# Editing a minibinder against phosphohistidine phosphatase

The target is phosphohistidine phosphatase from Actinomycetes.

Target sequence: MVKTLVLVRHAKAANPEGVPDHERPLSEQGRRDAPEVGRWLQSAGTAPQVALVSSAARTQETFQLLAGELATAPEARFTDEAYYAGAGELLELIRSLPEDGPSAVVVAHNPGISSLANALDDGESTVEDTTRLRTGMPTSSLAMFRVSTEWSALDPGTARLTAFAVARG

Starting binder: MKVLVRLANGNEYLFMIKRPGPDIPPQIFVADWAEYKGKFKAVDQIDTTEETKKMSDEELVEYGKRELDD

In silico complex, binder last:
């Protein structure tokens, strides 16, 4: 069964005085950008069924705003485990997804989300997409993959990068 | 290179600057100083551009402070 995985780096966050990092909200720019991630997914015909979302305020806000632009919102799991997870920890979370779900979105942080995206790519994607990904994942960017394995068998080099986009409102 | 950064609002972060090569903009990773236990754990990364390639380390630190302060 072919699956779709979308990796999203949260939108731009504000840094107000006295707010712990975990609680930093989106900036005004981030609140404009985050819905555009959802609009991109909707226009591309991508309908994630489930979401893995870091418990940080900025990742939750990014998810809520992008999901508001989808015809059907994904079922979200908010987890501390994704907060400053590296690529390996994020991969383990994805590997635990229900196998009967054909599509997922992950909203998390750099460097982990960018490192995972670069690791998953099978080297068969266009030069344009892979060059953009290798350069880095800015805030409110997404990398979309075709996954031909079970979630539990997802591994570095086993997915095909099919799109890369940076959402700006 | 690692450097402790204090923003105008008093918040403190540890920046790690990496230069992966001449074709890739420099990378500025951010760790929460209050949570630092001798191992760098990034909680953020500053968006960089082609123009940041020309910046010195000191200029990159000031750039990162402005971006994080936004």
């Amino acid at each position: 069964m072919v699956k779709t995985l979308v990796l999203v780096r949260h939108a731009k966050a504000a840094n107000p005085e006295g707010v712990p990092d975990h609680e930093r909200p989106l900036s005004e720019q981030g609140r404009r950008d985050a819905p555009e991630v959802g609009r991109w997914l909707q226009s591309a015909g991508t309908a994630p069924q489930v979401a893995l979302v870091s418990s940080a305020a900025r990742t939750q806000e990014t998810f809520q705003l992008l999901a508001g632009e989808l015809a059907t919102a994904p079922e979200a799991r908010f987890t501390d485990e994704a907060y400053y997870a590296g690529a390996g920890e994020l991969l383990e979370l994805i590997r635990s997804l229900p196998e009967d779900g054909p599509s997922a979105v992950v909203v998390a942080h750099n460097p982990g989300i960018s490192s995972l995206a670069n690791a998953l790519d099978d080297g068969e994607s266009t030069v344009e997409d892979t060059t953009r990904l290798r350069t880095g994942m800015p805030t409110s960017s997404l990398a979309m993959f075709r996954v031909s394995t079970e979630w539990s068998a997802l591994d570095p080099g086993t997915a095909r990068l099919t799109a890369f986009a940076v959402a700006r409102g | 290179m690692k450097v402790l950064v204090r923003l105008a609002n008093g918040n403190e972060y540890l920046f790690m600057i990496k230069r992966p090569g001449p074709d890739i903009p420099p990378q500025i990773f951010v760790a929460d100083w209050a949570e630092y236990k001798g191992k760098f754990k990034a909680v953020d990364q500053i968006d960089t551009t082609e123009e940041t390639k020309k910046m010195s380390d000191e200029e990159l630190v000031e750039y990162g402070k402005r971006e994080l302060d936004d």

Every structure and every effect on binding here is a computational prediction, not a measurement.

## Step 1: G64A

Problem: Binder G64, in helix 2, has no lasting contact with the target. Is G64A affinity-enhancing, affinity-reducing or affinity-neutral?

Solution: Affinity-neutral, as predicted. Alanine finds no steady partner either, so its added methyl probably offers the interface nothing. G64 stays.

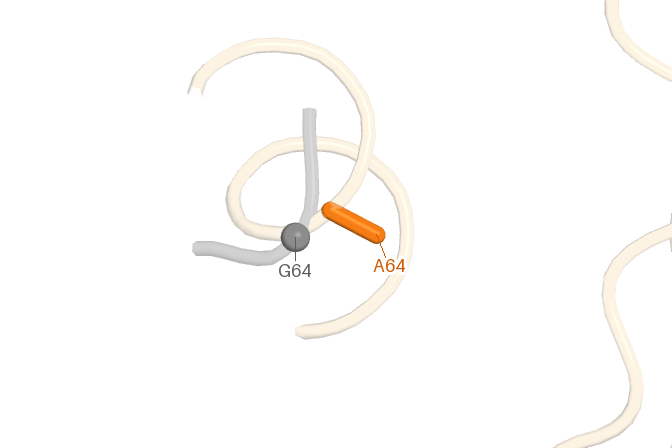
G64A, with no target residue near enough to draw; close-ups show old side chains in gray, new ones in orange and target residues in blue. Each close-up shows one of several predicted models, with close polar atoms joined by dashes; the description keeps to bonds found in a majority of the models.

## Step 2: D70R

Problem: The binder's last residue, D70, rests against target K12 and forms a salt bridge with it. Does D70R leave binding intact?

Solution: Yes, and it improves predicted binding. Arginine still lies against target K12, but the salt bridge goes, as does binder L68's backbone hydrogen bond to target N15. Binder D47 newly touches target T139. These contacts do not clearly explain the gain. D70R joins the running best.

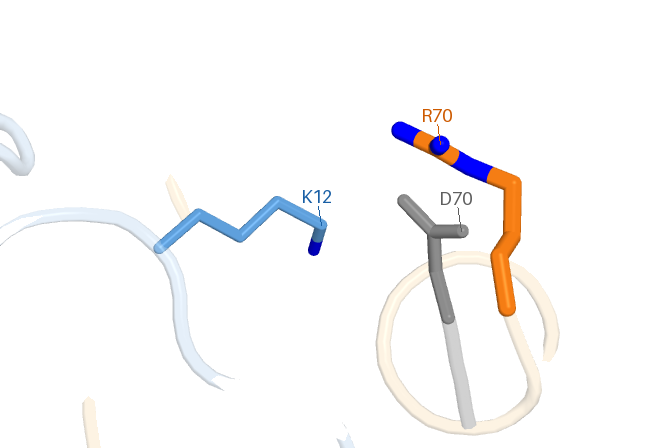
D70R beside target K12.

## Step 3: I24H

Problem: Binder loop residue I24 leans on target T135. Does the I24H variant bind more tightly than the running best?

Solution: No, it is predicted to bind about as tightly. Histidine only grazes target R134 and T135, suggesting that the isoleucine contact matters little. I24 stays.

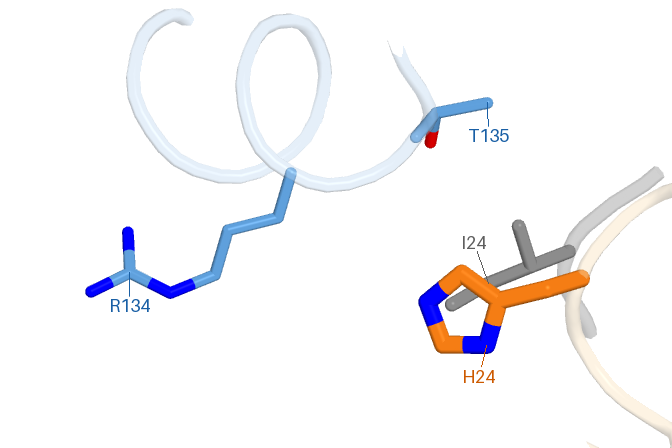
I24H near target R134 and T135.

## Step 4: V43L, D47I, E67N

Problem: Binder V43, in strand 4, touches target D21 and Y84, and its backbone hydrogen-bonds to R58. Binder loop residue D47 forms salt bridges with target R9 and R168, touches P138 and hydrogen-bonds to T139. Binder E67, in helix 2, makes a backbone hydrogen bond to target K12. Does binding rise after V43L, D47I and E67N?

Solution: No, predicted binding falls steeply, and the binder cannot be placed reliably. Removing a carboxylate from between two arginines is a plausible cause, but the edits are not separated. All are dropped.

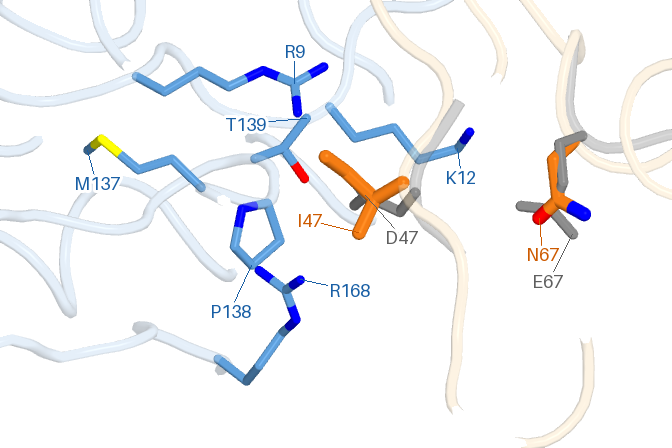
D47I and E67N laid onto the earlier pose, with target R9, K12, P138, T139 and R168.

## Step 5: N11D, F29L, R70E

Problem: Binder N11, in strand 2, hydrogen-bonds to target N15. Binder F29, in strand 3, touches target P111, and binder R70 touches target K12. Are N11D, F29L and R70E together harmful or helpful?

Solution: Very harmful, the prediction suggests, with no dependable binding arrangement. The added negative charge or the lost aromatic ring could each contribute. None is kept.

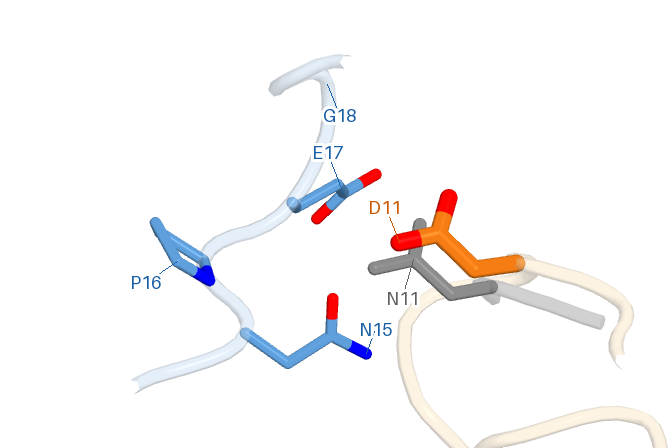
N11D beside target N15, P16, E17 and G18.

## Step 6: D44E

Problem: Binder D44, in strand 4, forms salt bridges with target R9 and R24. Does D44E enhance affinity, reduce it or leave it unchanged?

Solution: It reduces predicted affinity, and the new contacts are uncertain. Glutamate keeps the charge but is one methylene longer, so the carboxylate's exact placement probably matters. D44 stays.

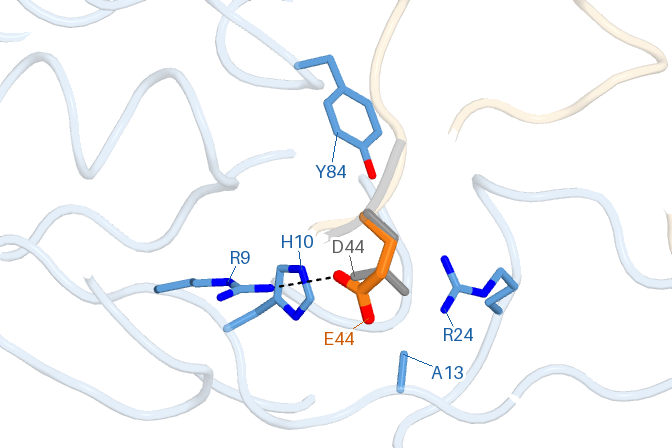
D44E with target R9, H10, R24 and Y84.

## Step 7: L68E

Problem: Binder L68, in helix 2, only brushes target N15 and R24. Does L68E leave binding intact?

Solution: No, it severely impairs modelled binding and leaves the docking uncertain. Such light contacts do not explain the loss; leucine may instead help seat its helix within the binder. L68 stays.

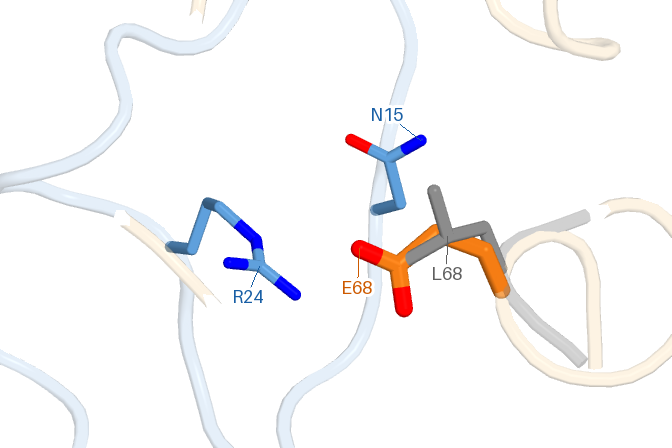
L68E laid onto the earlier pose, near target N15 and R24.

## Step 8: K41Q

Problem: Binder K41, in strand 4, lies against target Y84. Does the K41Q variant bind more tightly than the running best?

Solution: No, its computed binding is about as tight. Glutamine merely skims target Y84, so neither lysine's charge nor its packing seems essential. K41 stays.

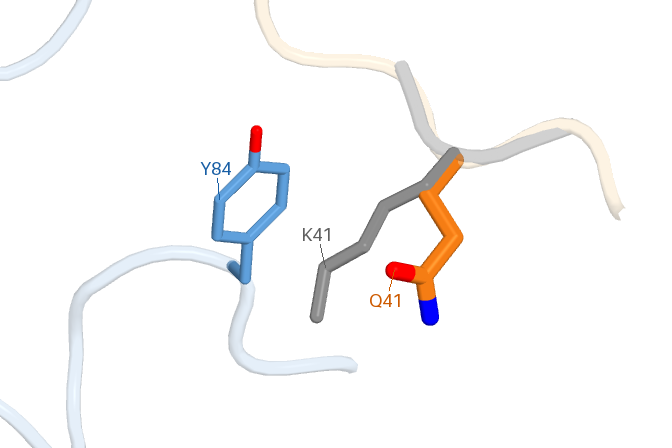
K41Q beside target Y84.

## Step 9: N9R, V43S, R70D

Problem: Binder loop residue N9 hydrogen-bonds to the backbone of target N15 and touches E17. Binder V43 contacts target D21, R58 and Y84, while binder R70 meets target K12. Does binding rise after N9R, V43S and R70D?

Solution: No, it falls sharply in the prediction, and no convincing complex emerges. R70D undoes step 2, serine may forfeit valine's nonpolar packing, and arginine may crowd the loop, but their shares are unknown. All are discarded.

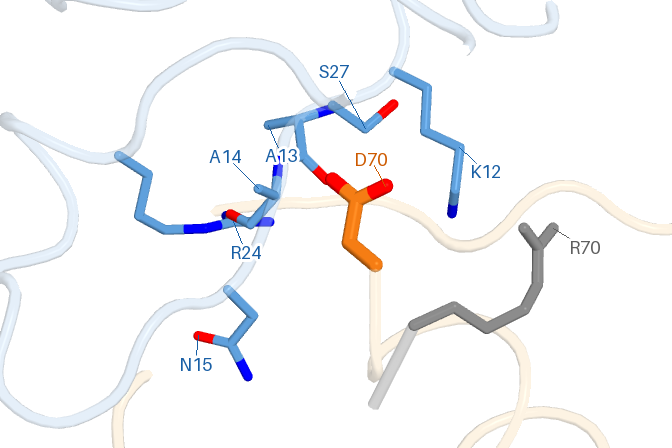
R70D laid onto the earlier pose, with target K12, N15, R24 and S27.

## Step 10: D44Y

Problem: Binder D44 pairs with target R9 and R24. Is D44Y harmful or helpful?

Solution: It is predicted to be very harmful, and the binder's position becomes unclear. A bulky, neutral ring presumably cannot replace a compact charge between the arginines. D44 stays.

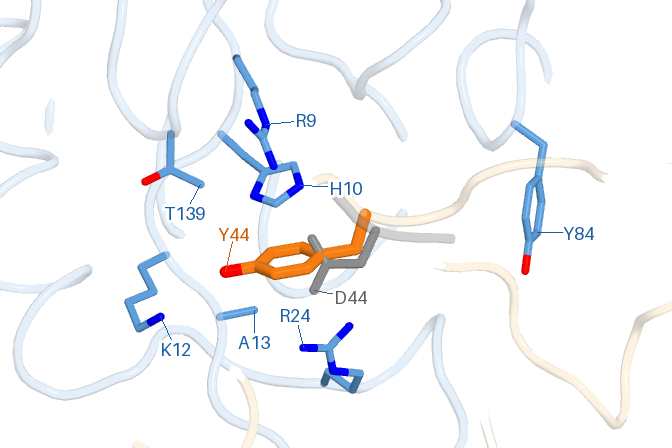
D44Y with target R9, H10, R24 and Y84.

## Step 11: D44V

Problem: Binder D44 offers its carboxylate to target R9 and R24. Is D44V affinity-enhancing, affinity-reducing or affinity-neutral?

Solution: Strongly affinity-reducing, as modelled, with no trustworthy contacts to read. Valine is compact and suits strands, but cannot form salt bridges, which probably accounts for the loss. The edit is dropped.

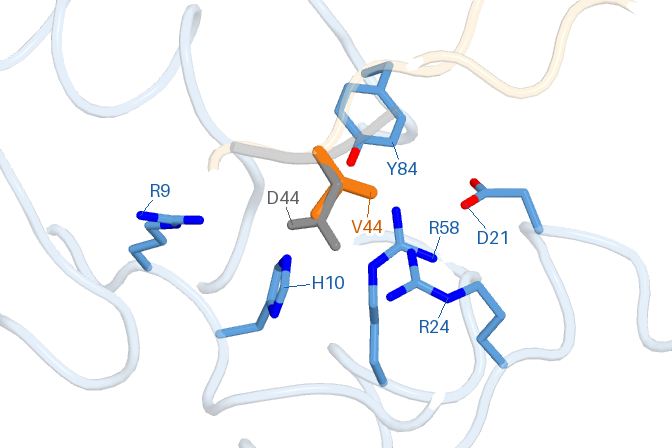
D44V laid onto the earlier pose, with target R9, H10, R24 and R58.

## Step 12: F29R

Problem: Binder F29 rests on target P111. Does F29R leave binding intact?

Solution: Yes, predicted binding is essentially untouched. Arginine also lies on target P111, perhaps using its aliphatic stem. Binder Y13 and V43 gain contacts with target D21 and Y83, respectively, while binder Q45 and D47 lose hydrogen bonds to target N110 and T139. These shifts may cancel. F29 stays.

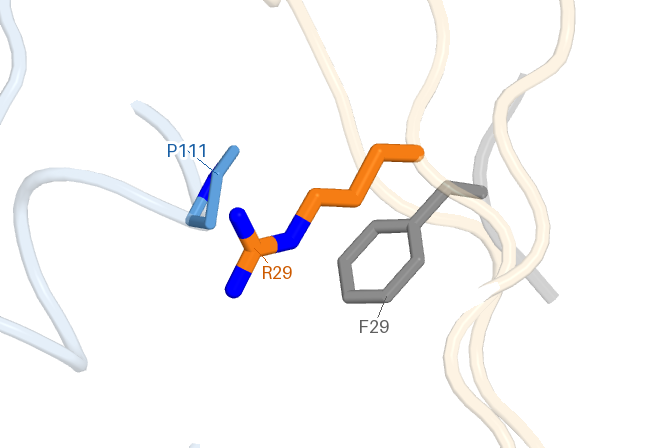
F29R beside target P111.

## Step 13: D44W

Problem: Binder D44 bridges target R9 and R24. Does the D44W variant bind more tightly than the running best?

Solution: No, it is expected to bind far less tightly, and its placement is unresolved. Tryptophan removes the charge and probably crowds the site too. D44 stays.

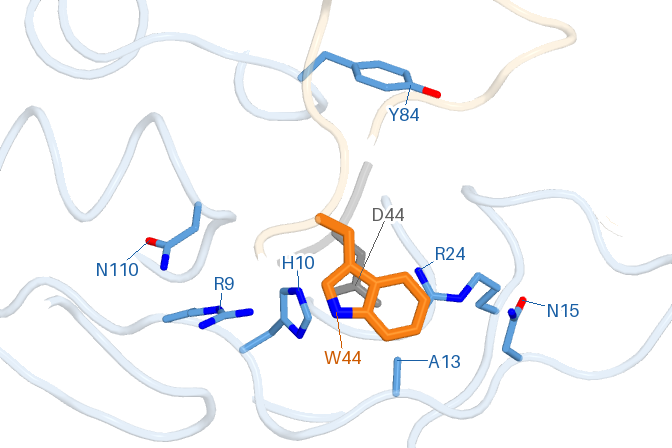
D44W with target R9, H10, R24, Y84 and N110.

## Step 14: N11H, A42S, R70W

Problem: Binder N11 hydrogen-bonds to target N15, binder A42 in strand 4 touches target P111, and binder R70 meets target K12. Does binding rise after N11H, A42S and R70W?

Solution: No, computed binding falls a long way, without a credible docked structure. Each edit alters a contacting side chain, so none can be singled out. All are dropped.

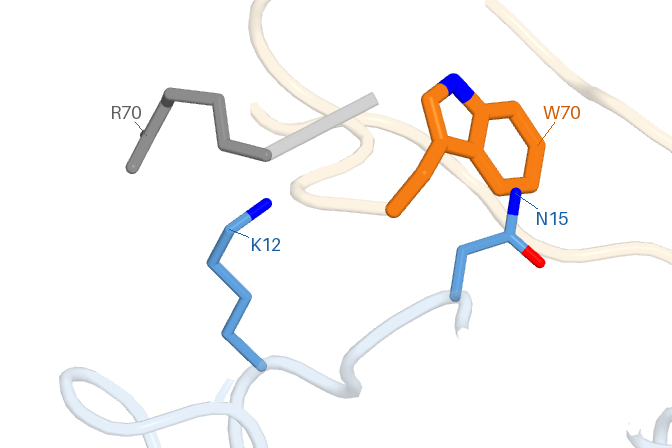
R70W laid onto the earlier pose, near target K12 and N15.

## Step 15: K37E, F40Y, K54N

Problem: Binder K37 in a loop, F40 in strand 4 and K54 in helix 1 all lack steady target contacts. Are K37E, F40Y and K54N together harmful or helpful?

Solution: Very helpful, according to the prediction, although the new residues also lack steady target partners. Binder A34 now touches target Y84. Binder V43 gains contact with target Y83 and a backbone hydrogen bond to target H109, while binder D47 loses its packing against target T139.

The benefit seems indirect: a more negative binder may suit this arginine-rich site, or strand 4 may settle better. No single edit can be credited, and all three join the running best.

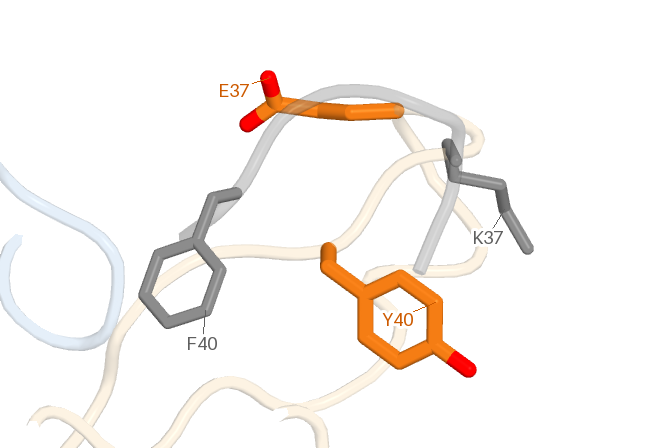
K37E and F40Y, with the old binder laid onto the new pose and no target residue near enough to draw.

## Step 16: D44S

Problem: Binder D44 still pairs with target R9 and R24, and now shares a backbone-to-backbone hydrogen bond with target N110. Is D44S affinity-enhancing, affinity-reducing or affinity-neutral?

Solution: It greatly reduces predicted affinity and leaves the binding geometry in doubt. Serine is small and polar, but its hydroxyl apparently cannot replace a well-placed carboxylate. D44 stays.

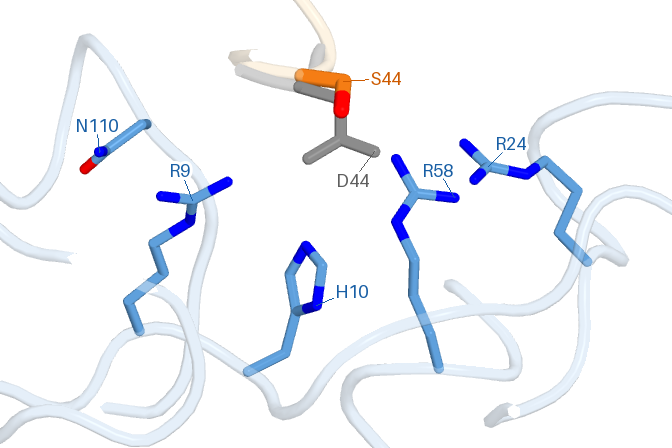
D44S with target R9, H10, R24, R58 and N110.

## Step 17: L7Y

Problem: Binder L7, in strand 1, makes only glancing contact with target N15. Does L7Y leave binding intact?

Solution: Yes, and predicted binding improves. Tyrosine also just brushes target N15, but other contacts shift. Binder N9 and Y13 lose their hydrogen bonds to that residue, while binder D69 gains one and binder L68 settles against it. Binder N11 now hydrogen-bonds to the backbone of target V19. The larger ring may help by repositioning its neighbours. L7Y is kept.

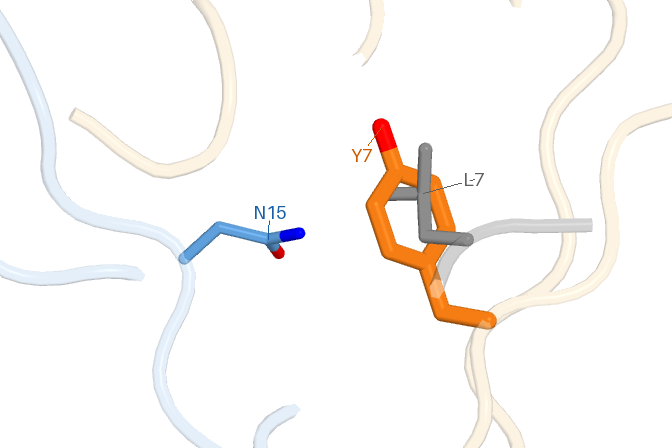
L7Y beside target N15.

## The overall best design

The best design carries L7Y, K37E, F40Y, K54N and D70R. It is predicted to bind far better than the start, with a confidently modelled interface.

Final binder: MKVLVRYANGNEYLFMIKRPGPDIPPQIFVADWAEYEGKYKAVDQIDTTEETKNMSDEELVEYGKRELDR

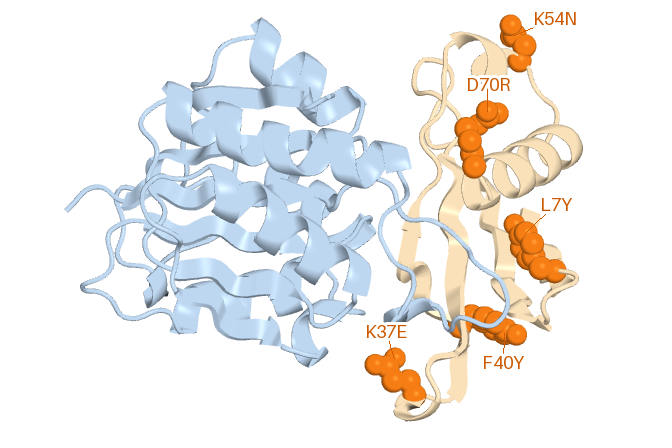
The final complex, with the target pale blue, the binder pale orange and side chains that differ from the start as orange spheres.

## What this target wants

The predictions favor an interface centred on binder strand 4 and the following loop. The clearest preference is aspartate at binder position 44, facing target R9 and R24. Both charge and reach seem to count: glutamate fares worse, and tyrosine, valine, tryptophan and serine far worse.

The modelled contacts also support aspartate at binder position 47 for target R9, R168 and T139, valine at 43 against target Y83 and Y84, and alanine at 42 against target P111, though these positions are edited only in combinations. Binder Q45, never edited, hydrogen-bonds to target R9 and N110.

Around this core, the predictions favor binder Y7, L68 and R70, along with E37, Y40 and N54 as a set. Binder positions 24, 29, 41 and 64 each tolerate the replacement tried alone. Above all, the predictions argue against replacing binder D44 or putting glutamate at binder position 68, however light the leucine's contacts may look.